# Side-chain swaps in a minibinder for a bacterial phosphoglycerate mutase

A tyrosine in the C-terminal loop, its aromatic ring flanked by small glycines, alanines and a proline, marks this site on the 2,3-bisphosphoglycerate-dependent phosphoglycerate mutase from Pseudomonadota. The binder is a 76-residue helical protein that meets the site with its second and third helices. All structures and outcomes here come from computation, and none from experiment.

Target sequence: MNPLERRGRDFVARHGETVFNAARRLQGDAPHTPLTRAGFAQAEEMGRALRDFLGPRPKLTMYASATGRALQTLAIIAEHLELDWHEAHHDNRLTEIGMGAWGGRYYADVIGEFGPVVDERGLLRCAPDGERYEAIAARVSSWLDDTSNDDGDRLVIMHGISSRVMRGVMTGAPMDPCGAPVLPGHPQGTVTMIERGRETVVHLGAGYAPA

Starting binder: FDWFEDLEDDEIDEYIIYDALDRLSTLAVVELDEFLEEMVKEVYKKIREGGGLSEEVKKEVIRDLREIIEYVKENH

Computed backbone of the complex, before any changes:
């Protein structure tokens, strides 16, 4: 099904702040970077905002990247919505951009060695042995194709860069030749709603904005 | 940032505001400019505390963004 023709609403969320975000370390697809206390507070705000928007026990299918930070964020949100966290679908296609040789390093150290790590659009430059944007676009499109029979409301807990790519696919936004969308990024803890290719910010997160 | 500065206030919508904020946040990281970072964080905070981009919050945010962009032109 064409994402622009989908009837259900998609709530695409960026997980709360992690210890790597707070330390200014590149985290990428690292599976075990936990939320900070602020990250849990951001998940709390996301849950309250979604509860206010949807009410308790909404008809909402839950999806998350298989990373701990996404699952921790979802746990708080699911409790606010009175949904069963164990019913959520985990999918590695929703995981953050692979950081290759830059994974785990401090931004300042990588910038000192390689120069700027993001371009003027706020897009991460491809790290040595890292994931390219076209690969992210391919895997999020694969997820959209495989879930195309679900025309209800969905919650999808993702990451800064991967959600940006998926939001671009879901809205039909123009993409440059490398597969990167032009849509803006948002801080950790942000929830956007996409309905029939139109996106709105449901809750603006209190996290750190840069990619 | 000429693209933002060339717009009249009534041409600046929510998408343009978030796009400017995202690009300014990125510039702060790339240039290791903590002062720019704090200015941008304060704008995000105004939006959050105002419950989104109501017309009154939007007017204040646009004013703030124009000031931040002027700082960027003078320092970057």
């Amino acid at each position: 099904m064409n994402p622009l023709e989908r009837r259900g609403r998609d709530f695409v969320a960026r997980h709360g702040e992690t210890v790597f975000n707070a330390a200014r370390r590149l985290q990428g697809d690292a599976p075990h970077t936990p939320l900070t206390r602020a990250g849990f507070a951001q998940a709390e705000e996301m849950g309250r905002a979604l509860r206010d928007f949807l009410g308790p026990r909404p008809k909402l299918t839950m999806y998350a990247s298989a990373t701990g930070r996404a699952l921790q964020t979802l746990a708080i949100i699911a409790e606010h919505l009175e949904l069963d966290w164990h019913e959520a679908h985990h999918d590695n296609r929703l995981t953050e951009i692979g950081m290759g040789a830059w994974g785990g390093r401090y931004y300042a150290d990588v910038i000192g060695e390689f120069g700027p790590v993001v371009d003027e659009r706020g897009l991460l430059r491809c790290a040595p042995d890292g994931e390219r944007y076209e690969a992210i676009a391919a895997r999020v499109s694969s997820w959209l194709d495989d879930t195309s029979n679900d025309d209800g409301d969905r919650l999808v807990i993702m990451h800064g860069i991967s959600s940006r790519v998926m939001r671009g696919v879901m809205t039909g936004a123009p993409m440059d030749p490398c597969g990167a969308p032009v849509l803006p990024g948002h801080p950790q803890g942000t929830v956007t709603m996409i309905e029939r290719g139109r996106e709105t910010v449901v809750h603006l997160g209190a996290g750190y904005a840069p990619a | 940032f000429d693209w933002f500065e060339d717009l009249e206030d009534d041409e600046i919508d929510e998408y343009i505001i978030y796009d400017a904020l995202d690009r300014l946040s990125t510039l702060a990281v790339v240039e290791l400019d903590e002062f720019l970072e704090e200015m941008v964080k304060e704008v995000y905070k105004k939006i959050r505390e105002g419950g989104g981009l109501s017309e009154e919050v939007k007017k204040e945010v646009i004013r703030d963004l124009r000031e931040i962009i002027e700082y960027v032109k003078e320092n970057h």

Each variant makes one swap in the binder and is compared with the parent sequence, meaning the best design so far.

## Variant 1: E37D

What happens when the binder's Glu37, in helix 3, is shortened to aspartate?

Result: Computed binding goes down, and the starting binder remains the parent sequence. Glu37 forms a salt bridge with the target's Arg24 and rests against its Tyr208. Aspartate keeps the bridge but, being one methylene shorter, loses the tyrosine. The binder's Arg48 gains a hydrogen bond to the target's Gly205 backbone, which does not compensate. Reach seems to matter at position 37, so charge alone is not enough.

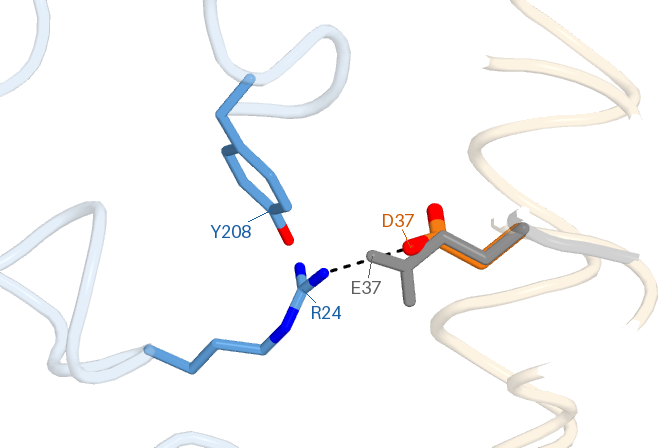
E37D beside the target's Arg24 and Tyr208, with the old side chain gray, the new one orange and target residues blue. Only one of the repeated predictions is pictured each time, with dashes for its possible hydrogen bonds; a bond that most other predictions lack is treated as absent in the text.

## Variant 2: V29L

How does leucine compare with Val29 in binder helix 2?

Result: The modelled interaction gets stronger, and V29L enters the parent sequence. Valine touches the target's Tyr107, Tyr208 and Pro210, while leucine keeps only Tyr107 and Pro210. Elsewhere, the binder's Asp19 replaces its Tyr18 against the target's Pro184, and its Tyr15 loses a hydrogen bond to the target's Val182 backbone. These contacts do not explain the gain. Leucine may fit the rings more snugly, and it generally suits a helix better than valine.

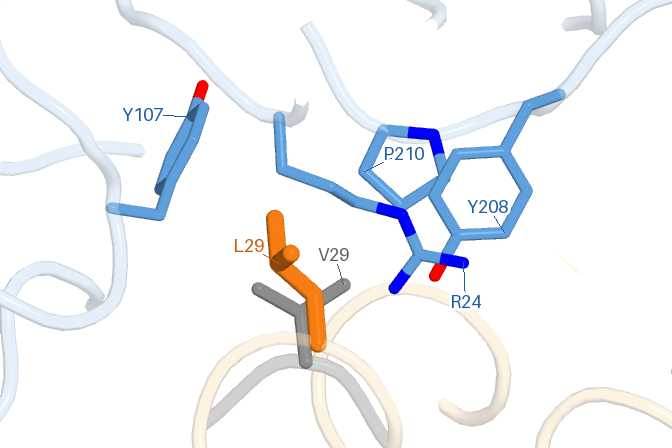
V29L with the target's Arg24, Tyr107, Tyr208 and Pro210.

## Variant 3: Y15W

What does tryptophan do in place of the binder's Tyr15, in helix 2?

Result: Computed binding holds about steady, so tyrosine stays. Tyr15 lies against the target's Pro184, and the larger indole extends to Leu183 as well. The binder's Tyr18 also displaces its Asp19 at Pro184. Aromatic faces pair well with proline, and either ring appears adequate here.

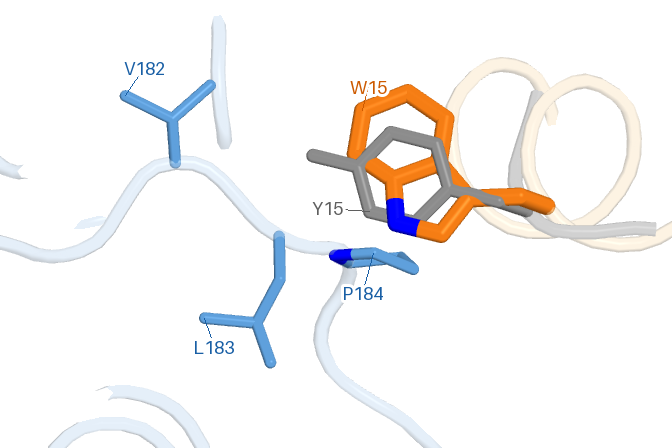
Y15W with the target's Val182, Leu183 and Pro184.

## Variant 4: R48I

How does the binder fare with isoleucine for Arg48, in helix 3?

Result: It is predicted to bind worse, and arginine is retained. Both side chains touch the target's Leu204 and Ala206, so the contacts leave the drop unexplained. Arginine can lay its carbon chain on a nonpolar patch while offering a polar tip to water or backbone oxygens. Isoleucine may suffer for lacking that tip.

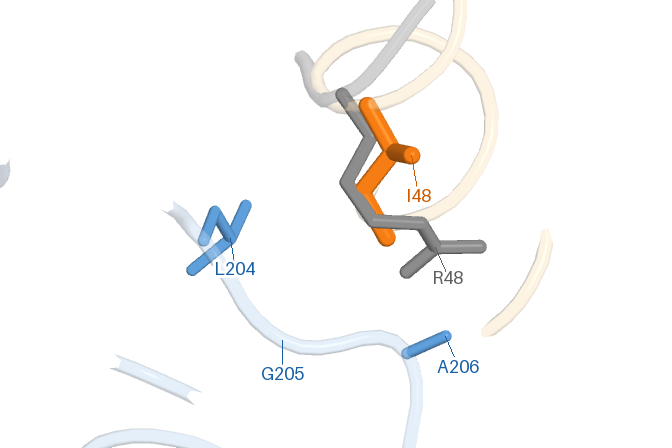
R48I with the target's Leu204, Gly205 and Ala206.

## Variant 5: T26Q

What follows when Thr26, in binder helix 2, becomes glutamine?

Result: The predicted effect is positive, and the parent sequence now carries both V29L and T26Q. Threonine contacts the target's Val118 and Gly122. Glutamine keeps these and reaches Pro210 too. Its longer, neutral side chain plausibly helps by spanning two separate loops of the target.

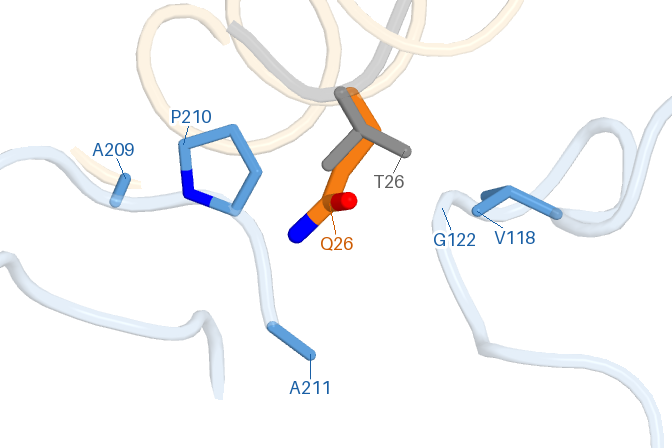
T26Q with the target's Val118, Gly122, Ala209, Pro210 and Ala211.

## Variant 6: Q26E

What if the binder's new Gln26 becomes glutamate?

Result: The modelled interaction gets weaker, so glutamine stays. Glutamate still touches the target's Val118, Gly122 and Pro210, and adds a hydrogen bond to the Ala211 backbone. Meanwhile, the binder's Tyr44 loses the target's Ala209, and its Tyr18 replaces Asp19 at Pro184. With shape nearly unchanged, charge is the likely cause: pulling a carboxylate from water into mostly nonpolar surroundings can cost more than a hydrogen bond repays.

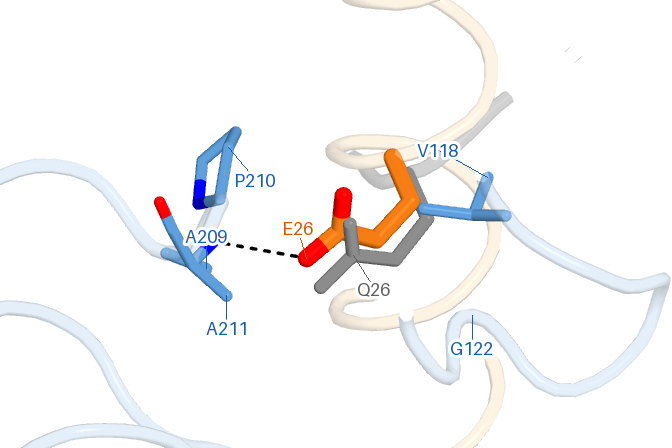
Q26E with the target's Val118, Gly122, Ala209, Pro210 and Ala211.

## Variant 7: E37Y

How does tyrosine perform in place of the binder's Glu37?

Result: The predicted effect is roughly neutral, and the parent sequence keeps glutamate. Tyrosine gives up the salt bridge to the target's Arg24 but holds Tyr208, adds Pro210 and hydrogen-bonds to the Ala209 backbone. The binder's Gln26 also bonds to the target's Ala211 backbone. These gains apparently offset the lost bridge. Glutamate and tyrosine both reach Tyr208, which aspartate fails to do.

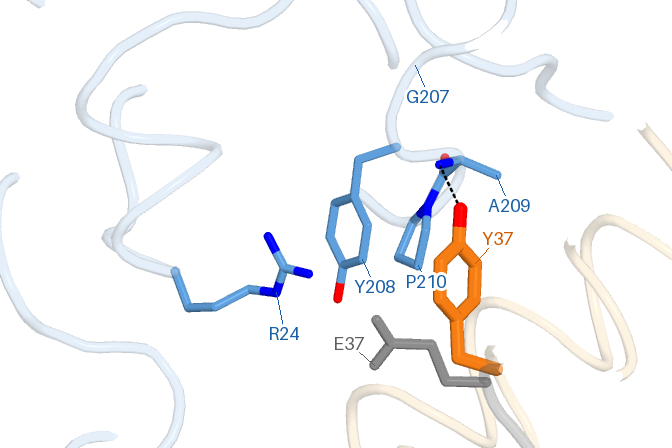
E37Y with the target's Arg24, Gly207, Tyr208, Ala209 and Pro210.

## Variant 8: A28S

What comes of swapping Ala28, in binder helix 2, for serine?

Result: Computed binding goes down sharply, and the swap is dropped. Alanine only grazes the target's Tyr208, and serine makes no lasting contact. Yet the binder shifts its pose: its Tyr18 leaves the target's His186 and Val201, and its Asp19 leaves Pro184. The effect is probably indirect, since serine is more polar and less helix-friendly than alanine and could disturb how helix 2 sits.

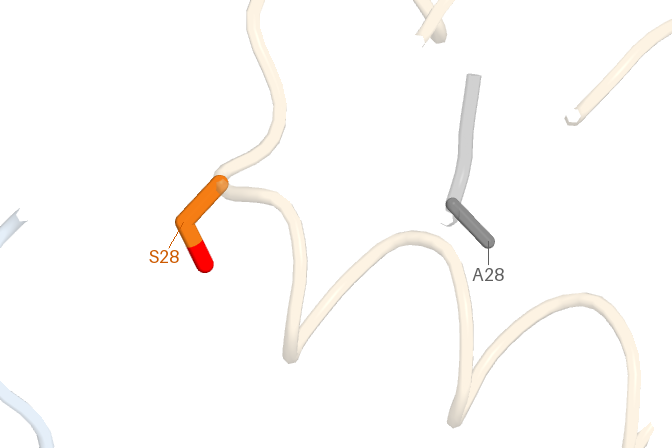
A28S, with the old binder laid onto the new pose and no target residue close enough to draw.

## Variant 9: Y44A

What is the effect of alanine in place of Tyr44, in binder helix 3?

Result: The variant is expected to be a much weaker binder and is set aside. Tyr44 lies among the target's Pro187, Leu204 and Ala209, whereas alanine touches only Tyr208. Although the binder's Tyr15 picks up the target's Leu183, its Tyr18 loses His186, Asp22 loses Pro184 and Ser25 loses Pro210. The ring seems to fill a nonpolar hollow and help seat the neighboring helix.

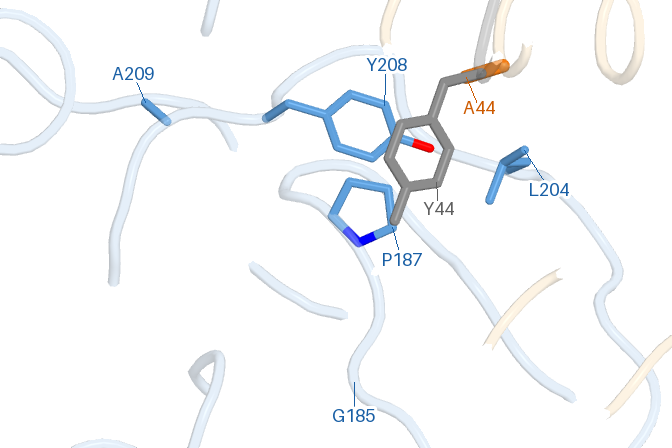
Y44A with the target's Gly185, Pro187, Leu204, Tyr208 and Ala209.

## Variant 10: Y15I

How does isoleucine compare with the binder's Tyr15?

Result: The predicted effect is negative, leaving the parent sequence unchanged. Tyrosine rests on the target's Pro184, which isoleucine scarcely reaches. The binder's Tyr18 replaces Asp19 at that proline, but this also happens with Y15W at no apparent cost. The likelier cause is the missing aromatic face.

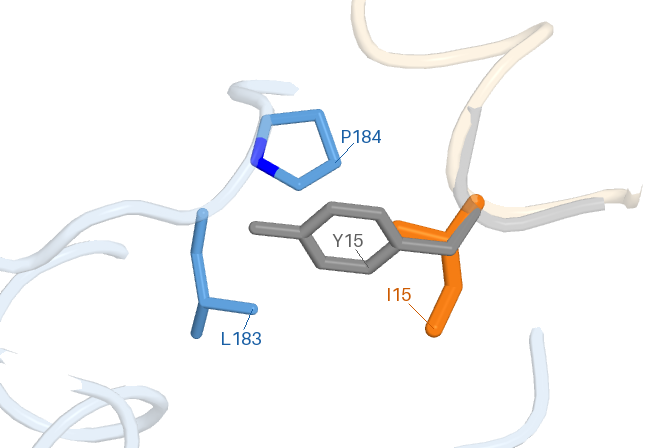
Y15I with the target's Leu183 and Pro184.

## Variant 11: Y18E

What happens with glutamate in place of Tyr18, in binder helix 2?

Result: The modelled interaction gets far weaker, so tyrosine remains. Its ring contacts the target's His186, Val201 and Leu204. Glutamate hydrogen-bonds to His186 and touches Pro184, which the binder's Asp19 leaves, but it loses Val201 and Leu204. A charged group appears to be a poor substitute for a ring covering these greasy residues.

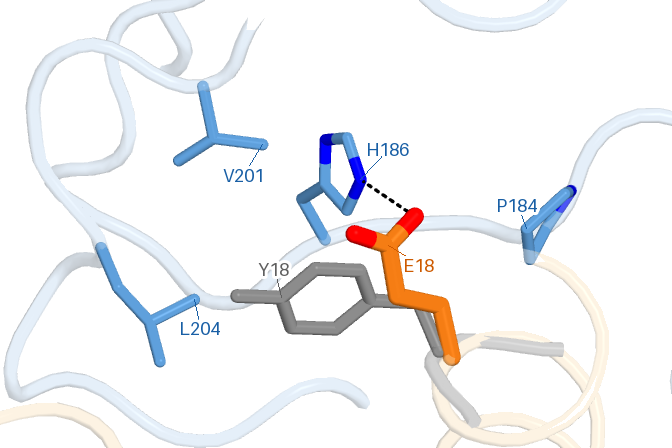
Y18E with the target's Pro184, His186, Val201 and Leu204.

## Variant 12: Y44W

What does tryptophan do in place of the binder's Tyr44?

Result: This variant is predicted to bind much worse and is not kept. Tryptophan retains the target's Pro187 and Leu204 but loses Ala209. The binder's Tyr15 gains Leu183 and a hydrogen bond to the Val182 backbone, while its Tyr18 loses His186, Ser25 loses Pro210 and Gln26 loses Val118. The wider ring may prop the binder out of place. Alongside Y44A, this suggests a hollow sized for tyrosine.

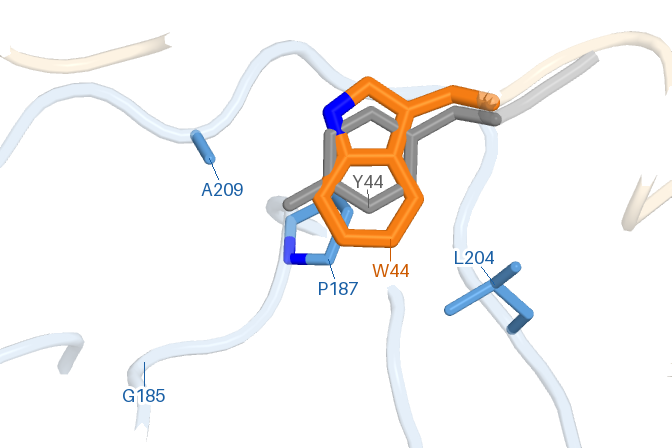
Y44W with the target's Gly185, Pro187, Leu204 and Ala209.

## Variant 13: V30W

How does the binder respond when Val30, in helix 2, becomes tryptophan?

Result: Computed binding goes down, and valine stays. Valine touches the target's Val118, and tryptophan adds Ile111. The binder's Tyr15 also bonds to the target's Val182 backbone, and its Tyr18 replaces Asp19 at Pro184. The added contacts do not account for a decline, though so bulky a ring may fit only with strain.

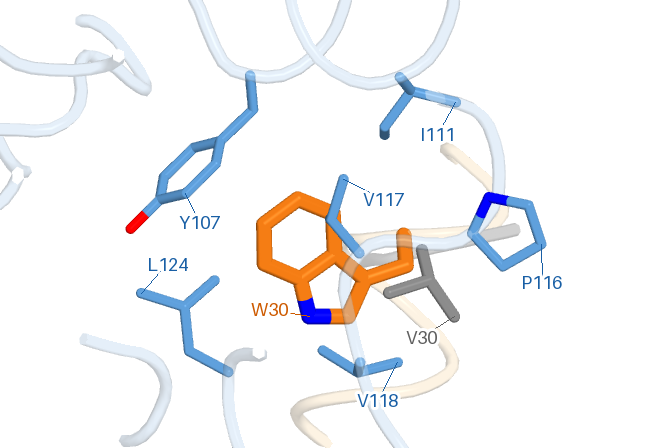
V30W with the target's Tyr107, Ile111, Pro116, Val117, Val118 and Leu124.

## Variant 14: I47V

What if Ile47, in binder helix 3, is trimmed to valine?

Result: The modelled interaction is essentially unchanged, and the parent sequence keeps isoleucine. Both branched, nonpolar side chains rest on the target's Leu204, so isoleucine's extra carbon seems dispensable.

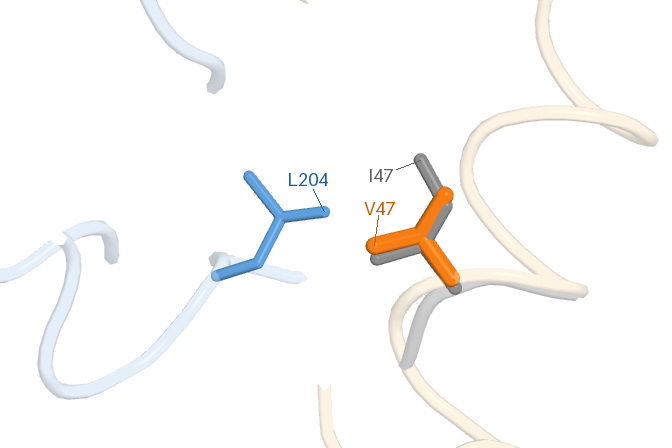
I47V with the target's Leu204.

## Variant 15: I47K

How does lysine compare with the binder's Ile47?

Result: The predicted effect is strongly negative, and the swap is discarded. Lysine still touches the target's Leu204, but the binder's Asp19 loses Pro184 and its Ser25 loses Pro210. Since valine is tolerated, the trouble is probably a long, charged side chain where compact nonpolar packing is needed, whether against the target or within the binder.

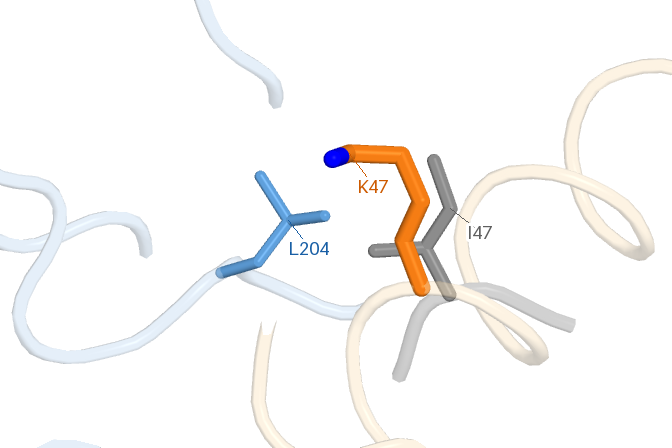
I47K with the target's Leu204.

## The resulting design

The best design carries V29L and T26Q. It is expected to be a far stronger binder than the starting one, and its interface is predicted with confidence.

Final binder: FDWFEDLEDDEIDEYIIYDALDRLSQLALVELDEFLEEMVKEVYKKIREGGGLSEEVKKEVIRDLREIIEYVKENH

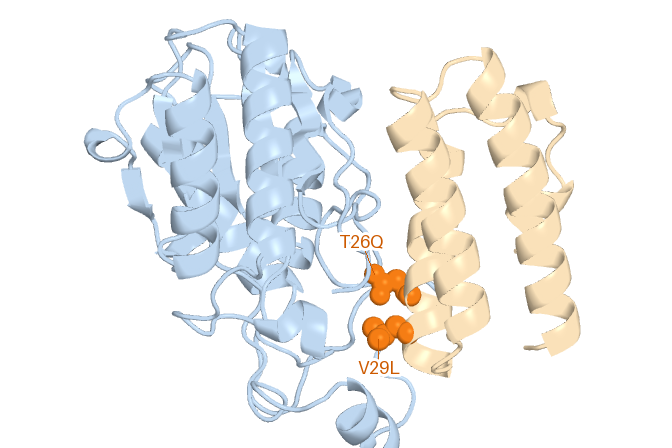
The whole final complex, with the target pale blue, the binder pale orange and the side chains that differ from the start shown as orange spheres.

## What this target wants

The predictions favor a nonpolar cluster around the target's Leu204: tyrosines at binder positions 18 and 44, and isoleucine or valine at 47. Along helix 2, they favor an aromatic ring at 15 for the target's Pro184, neutral glutamine at 26 spanning Val118 and Pro210, and leucine at 29 against Tyr107 and Pro210. Alanine is preferred at 28 and valine at 30.

Among the polar contacts, binder position 37 does best in the models with glutamate or tyrosine, both long enough for the target's Tyr208, and arginine is preferred to isoleucine at 48. The binder's Asp22 forms a salt bridge with the target's Arg164 and a hydrogen bond to the Gly185 backbone, but it is never swapped, so its contribution is untested.

The predictions argue against glutamate at 18 or 26, lysine at 47, tryptophan at 30 or 44, serine at 28, and smaller side chains at 15, 37 or 44. Overall they reward fitting size and polarity to each spot more than simply adding contacts.